The starting design is a 90-residue minibinder that lays its first strand along a stretch of its target, the Transcription regulator AsnC/Lrp ligand binding domain-containing protein. The two chains pair backbone to backbone, while neighboring binder side chains cover hydrophobic parts of the target's sheet and form salt bridges around them.

Target sequence: MVTAIVFVNAETDRIPEVAQEIADLDGVTEVYSVTGAIDLVAMVRVRELDDLSAVVSDRLNKVGGIIETETHIAFRAFSKHDLEAAFSLGS

Starting binder sequence: SPDWSNYDILVTLIVPDKNGKKVSLQILEAYLDEDDHNILVVRFLDLDGVLREVRIDLTEVPFDGKLGIITVKDDNGNPVIAFVVEEPKQ

Here is the predicted structure of the unmutated complex.
């Protein structure tokens, strides 16, 4: 499972429409409306890295009203609880 | 600040390359410090492939209960670290 964080800037009068269209894409699990330099944050979850290109380049980037995107692979941090769970998987 | 051990923490490290284009660094390991859950430890390969470690203080991350993003800048003003916090695991 690969998780990517996509930062999106969109035309101001289309931000709600852009958010909805992104949220409707397969592989997009959440879309957040944020303040500041970035308009939207989309979370993309796919099985393999090559599938990420299909979601972002072939679908997400074609949504009308997007000015620019930045896509970054996310790394999940471990906590004390996560480490204990990982050691328990062989049980 | 929240107890970050109760949250899914996703981290990405973004730096400019020599042309100023933003690139993500390869992360090898990331975890919360066992004694202080406001400290996120990230071990990564820099642009030259050298293994490095940073310790990030999460105490003042703006957080709305679902999403928190922090960008830390190096001495040259370049962004080095960004992370996203998702909903609690519970």
């Amino acid at each position: 499972m690969v998780t990517a964080i996509v930062f999106v800037n969109a035309e101001t009068d289309r931000i709600p429409e852009v958010a909805q269209e992104i949220a409707d894409l397969d592989g997009v699990t959440e879309v957040y409306s944020v303040t500041g330099a970035i308009d939207l944050v989309a979370m993309v979850r796919v099985r393999e890295l090559d599938d990420l290109s299909a979601v972002v380049s072939d679908r997400l980037n074609k949504v009308g009203g997007i000015i620019e995107t930045e896509t970054h692979i996310a790394f999940r941090a471990f906590s004390k609880h996560d480490l204990e769970a990982a050691f328990s998987l062989g049980s | 600040s929240p107890d970050w051990s109760n949250y899914d923490i996703l981290v990405t490290l973004i730096v400019p390359d020599k042309n100023g284009k933003k690139v993500s660094l390869q992360i090898l390991e990331a975890y919360l410090d066992e004694d202080d859950h406001n400290i996120l430890v990230v071990r990564f390969l820099d642009l030259d492939g050298v293994l490095r470690e940073v310790r990030i203080d999460l105490t003042e991350v703006p957080f709305d209960g679902k999403l928190g993003i922090i960008t830390v800048k190096d001495d040259n003003g370049n962004p080095v670290i960004a992370f996203v916090v998702e909903e609690p695991k519970q």

All the structures and binding outcomes here are computed, and none has been measured. Each design is made from the running best, initially the starting binder, and compared with it.

The first design makes the substitution L10->D in the binder's first strand, where leucine rests against target A74 and R76. Swapped into the running best, the change is predicted to impair binding. No reliable bound arrangement emerges, perhaps because a charged carboxylate is costly to bury where a hydrophobic side chain used to sit. L10 stays.

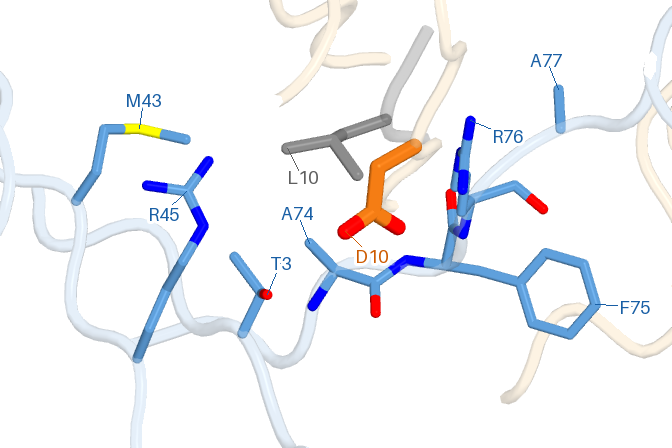
L10->D overlaid on the earlier pose, with the old side chain gray, the new one orange and target residues, including T3, A74 and R76, blue. Only one of the repeated predictions is pictured each time, with dashes for its possible hydrogen bonds; some don't hold up in repeat predictions, and the text doesn't count them.

K22->R changes a second-strand lysine that forms a salt bridge with target E70. With it in place, predicted binding is stronger than for the running best. Arginine keeps the bridge and also lies against target F7 and I38, so its broad, flat end probably supplies packing as well as charge. Elsewhere, binder K66 gains a backbone hydrogen bond to target Y32, and binder V11 loses its packing against target F75. R22 is carried forward.

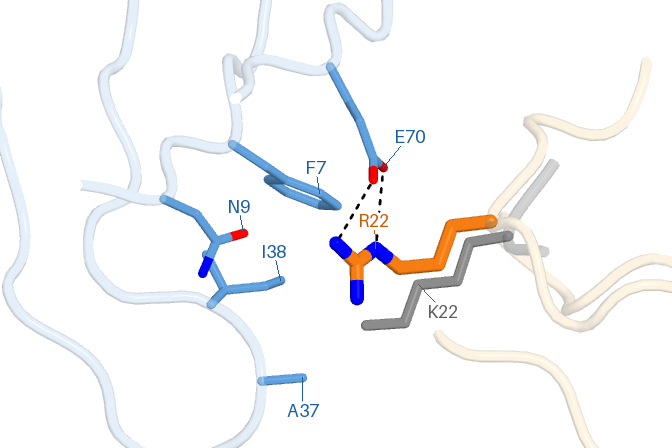
K22->R near target F7, I38 and E70, with the old binder overlaid on the new pose.

D8->L + R22->A replaces the binder's salt-bridge partners for target R76 and E70, respectively. Carrying both, the modelled complex appears far less stable than the running best, and the binder has no dependable placement. Losing the charge pairs along with the arginine's packing is a plausible cause, though the two effects cannot be separated. Neither substitution is kept.

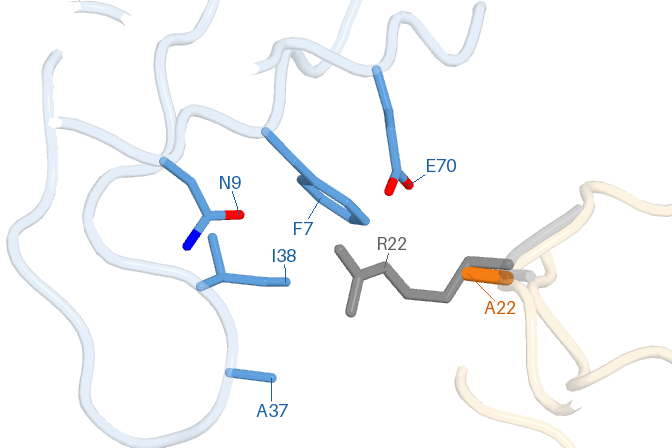
R22->A overlaid on the earlier pose, beside target F7, I38 and E70.

E34->R reverses the charge of a binder loop residue that leans on target K80 and forms a salt bridge with it. When it is introduced, predicted binding declines. The arginine only grazes target H81, and binder K66 loses its links to target E30 and Y32. A positive charge is probably unwelcome so near target K80, and E34 remains.

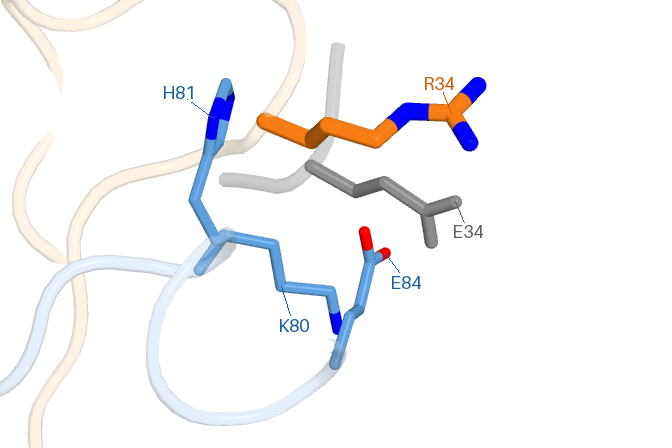
E34->R with target K80, H81 and E84.

I27->L + L67->M alters a binder loop residue touching target F75 and a sixth-strand residue touching target Y32 and V41. Swapped in together, they are predicted to weaken binding. Both new side chains meet the same partners as before, so the contacts do not explain the result. The running best keeps I27 and L67.

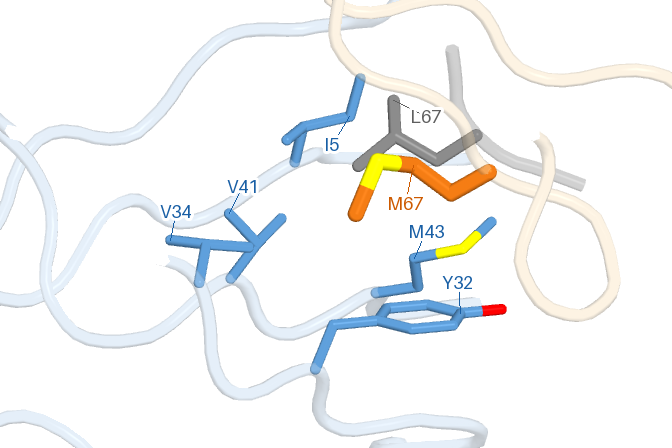
L67->M among target Y32, V41 and M43.

E34->D shortens the acidic binder side chain paired with target K80. With aspartate in place, computed binding is about the same as for the running best. It still touches K80 but no longer forms the salt bridge. Taken with the arginine result, this suggests that avoiding a positive charge here matters more than making the bridge. The substitution is not adopted.

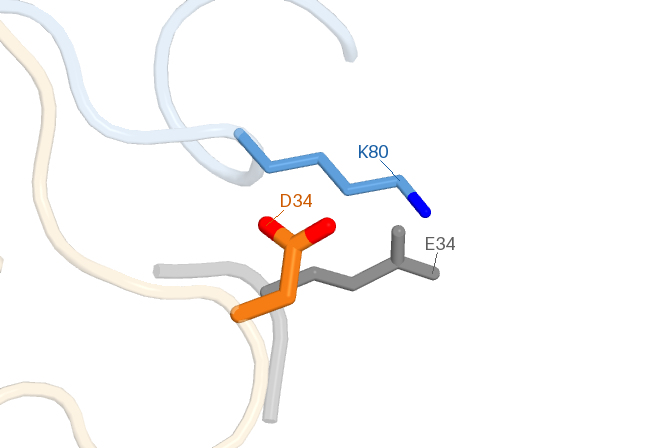
E34->D beside target K80.

D8->Q + V11->W changes two first-strand residues: D8 pairs with target R76, and V11 shares a backbone hydrogen bond with target F75. With this pair, the modelled complex looks much less stable than the running best. No trustworthy pose is found. Glutamine gives up the charge, and tryptophan may crowd the paired backbones, but either could be responsible. Both are dropped.

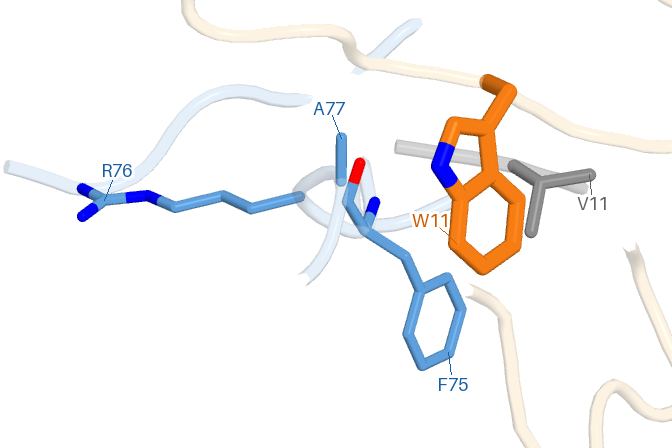
V11->W alongside target F75, R76 and A77.

T12->V, also in the first strand, replaces a threonine that hydrogen-bonds to the backbone of target I73. When it enters the running best, predicted binding improves. Valine gives up that bond and nestles against target I5, H72 and A74. It has nearly the shape of threonine, with a methyl in place of the hydroxyl, so the site seems to prefer a compact nonpolar group. V12 is carried forward.

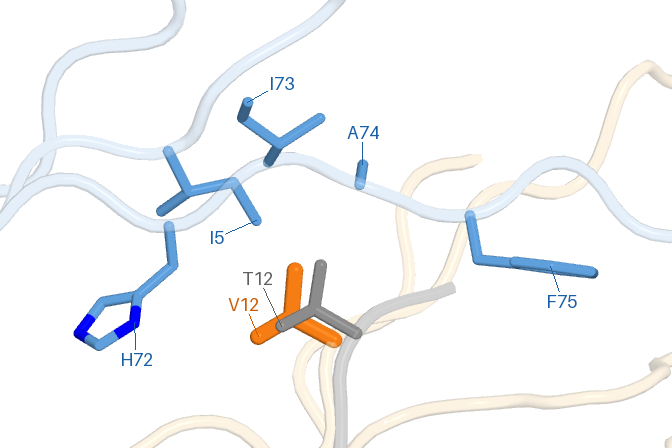
T12->V with target I5, H72, I73 and A74.

V11->K + E34->G alters the binder residue backbone-paired with target F75 and the one bridged to target K80. Put into the running best, the combination is predicted to impair binding severely, leaving no well-defined complex. Lysine may suit the paired strand less well than valine, while glycine removes a side chain and may loosen the loop. Their shares of the loss are unknown, and neither is retained.

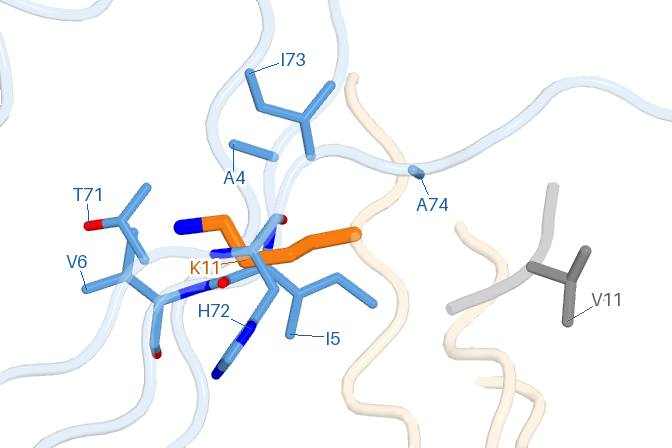
V11->K overlaid on the earlier pose, with target I5, H72, I73 and A74.

I81->M + F83->V falls in the binder's seventh strand, where I81 has no consistent contact and F83 touches target F7. With both in place, binding is expected to be stronger than for the running best. M81 now reaches F7, and V83 meets both I5 and F7 of the target. A flexible side chain next to a smaller one may fit this hydrophobic patch more closely, though the credit belongs to the pair. Both join the running best.

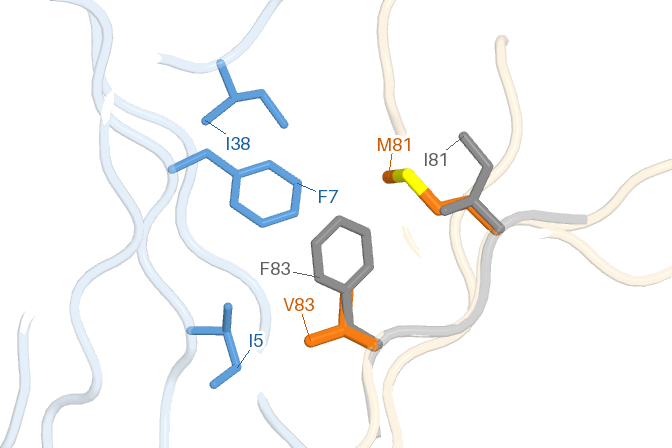
I81->M + F83->V near target I5, F7 and I38.

I9->W + V12->H returns to the first strand, where I9 pairs with the backbone of target A77 and V12 sits against target H72 and A74. Carrying these substitutions, the computed complex appears far less stable than the running best. The binder cannot be placed with confidence, possibly because one or both rings hold the backbones apart. I9 and V12 stay.

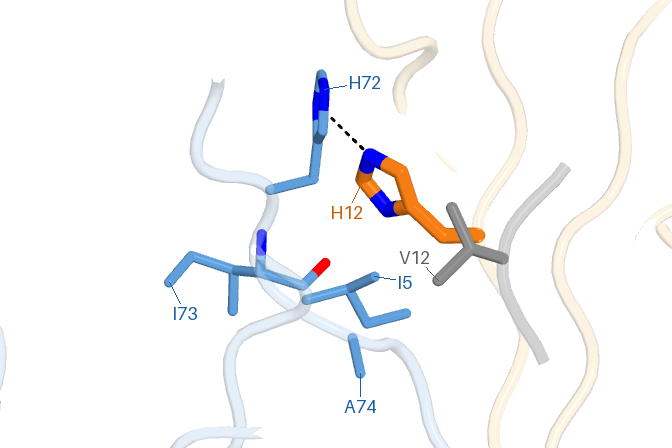
V12->H beside target I5, H72, I73 and A74.

K66->Y + M81->W replaces a binder loop lysine, which has a salt bridge to target E30 and a backbone hydrogen bond to target Y32, and the methionine on target F7. When the two are introduced, predicted binding declines. Y66 keeps the hydrogen bond but loses E30. W81 touches target F7 and I38, while binder V83 loses contact with F7. The missing charge pair, crowding by tryptophan, or both could account for this, and the design is set aside.

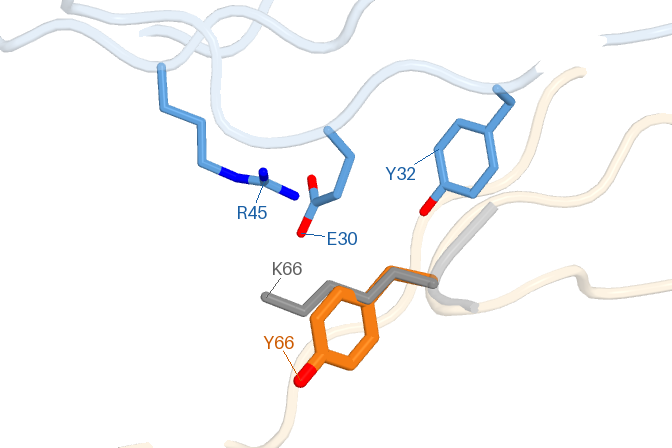
K66->Y with target E30, Y32 and R45.

D64->I + E86->A removes two binder acids: D64, in a loop, only brushes target Y32, and E86, in the seventh strand, has no lasting target contact. Swapped into the running best, the pair boosts predicted binding. I64 settles against Y32, while A86 still has no steady partner. Hydrophobic contact with the tyrosine is a likely contributor, but neither substitution is tested alone. Both are carried forward.

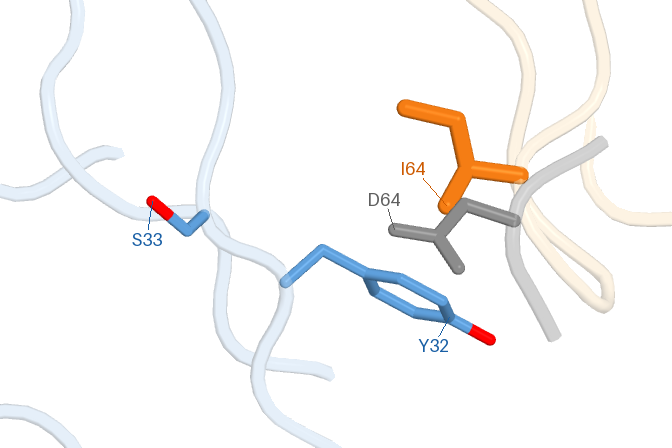
D64->I next to target Y32 and S33.

I27->Y + Y31->I changes the binder loop residue on target F75 and a third-strand residue that skims target A77 and F78. With these in place, modelled binding is far weaker than for the running best. Y27 still touches F75 and hydrogen-bonds to its backbone, and I31 meets target F78 and S79. Other contacts appear elsewhere, although binder A30 loses its hold on F75. The contacts offer no clear reason for so large a drop, and the pair is discarded.

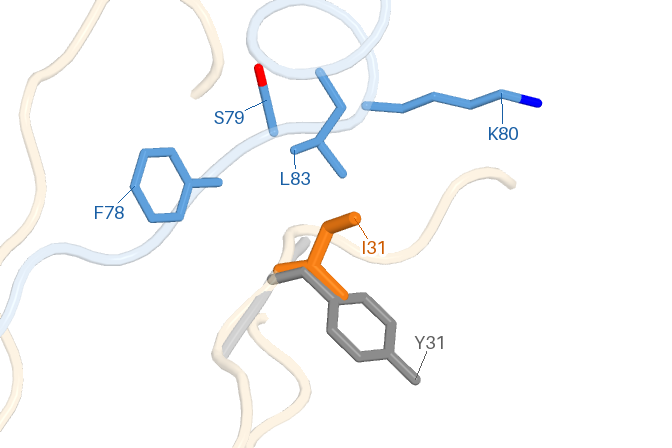
Y31->I near target F78, S79 and K80.

V12->W puts the largest side chain where binder valine touches target H72 and A74. Carrying it, the predicted complex appears much less stable than the running best. Tryptophan spreads over target A4, I5, H72, I73 and A74 and hydrogen-bonds to the backbone of H72 and I73, but binder K66 loses its bond to target Y32. The bulk may shift the wider interface, so that extra local contact comes with a poorer overall fit. V12 is retained.

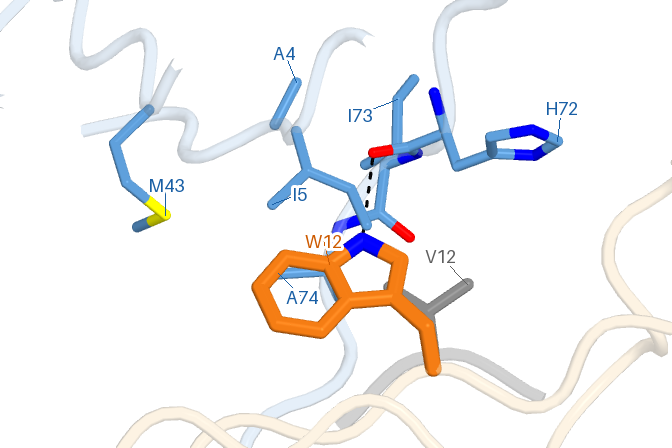
V12->W among target A4, I5, H72, I73 and A74.

K89->L replaces a lysine near the binder's C-terminus that forms a salt bridge with target D82. When it is introduced, predicted binding holds steady. Leucine rests on target H81 instead, suggesting that the bridge contributes little or that the new packing makes up for it. The running best keeps K89.

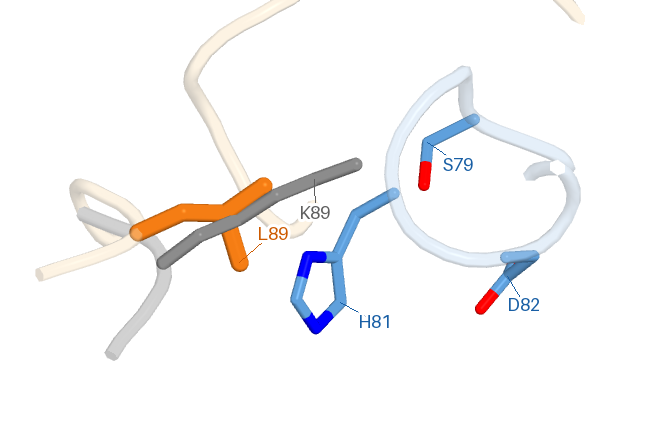
K89->L with target S79, H81 and D82.

The best design overall carries T12->V + K22->R + D64->I + I81->M + F83->V + E86->A. It is predicted to bind far better than the starting design, and its interface is modelled with confidence.

Final binder sequence: SPDWSNYDILVVLIVPDKNGKRVSLQILEAYLDEDDHNILVVRFLDLDGVLREVRIDLTEVPFIGKLGIITVKDDNGNPVMAVVVAEPKQ

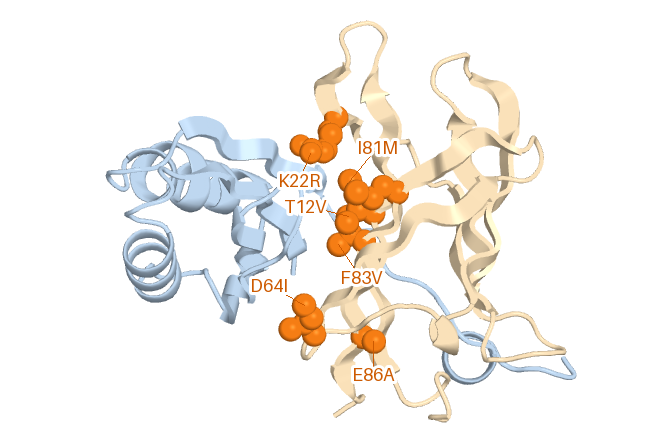
The whole final complex, with the target pale blue, the binder pale orange and the side chains that differ from the start shown as orange spheres.

Against this target, the predictions favor a binder built on backbone pairing: binder I9 and V11 with target A77 and F75, and binder A30 and L32 with target F78. Along the first strand they favor modest hydrophobic side chains, particularly leucine at position 10 and valine at 12. Further nonpolar contact surrounds that strand, with binder I14, M81 and V83 around target F7, binder I27 on target F75, and binder I64 and L67 on target Y32.

Among the charges, the clearest predicted preference is for arginine at binder position 22, where it both pairs with target E70 and covers hydrophobic surface. Binder D8, K66 and E87 complement target R76, E30 and R45, though their individual value is untested, and the bridges from binder positions 34 and 89 appear replaceable. The predictions argue against aspartate at 10, arginine at 34 and tryptophan at 12. More broadly, every design that adds a large aromatic side chain fares worse, usually alongside another substitution, so close fit looks a better guide here than added bulk.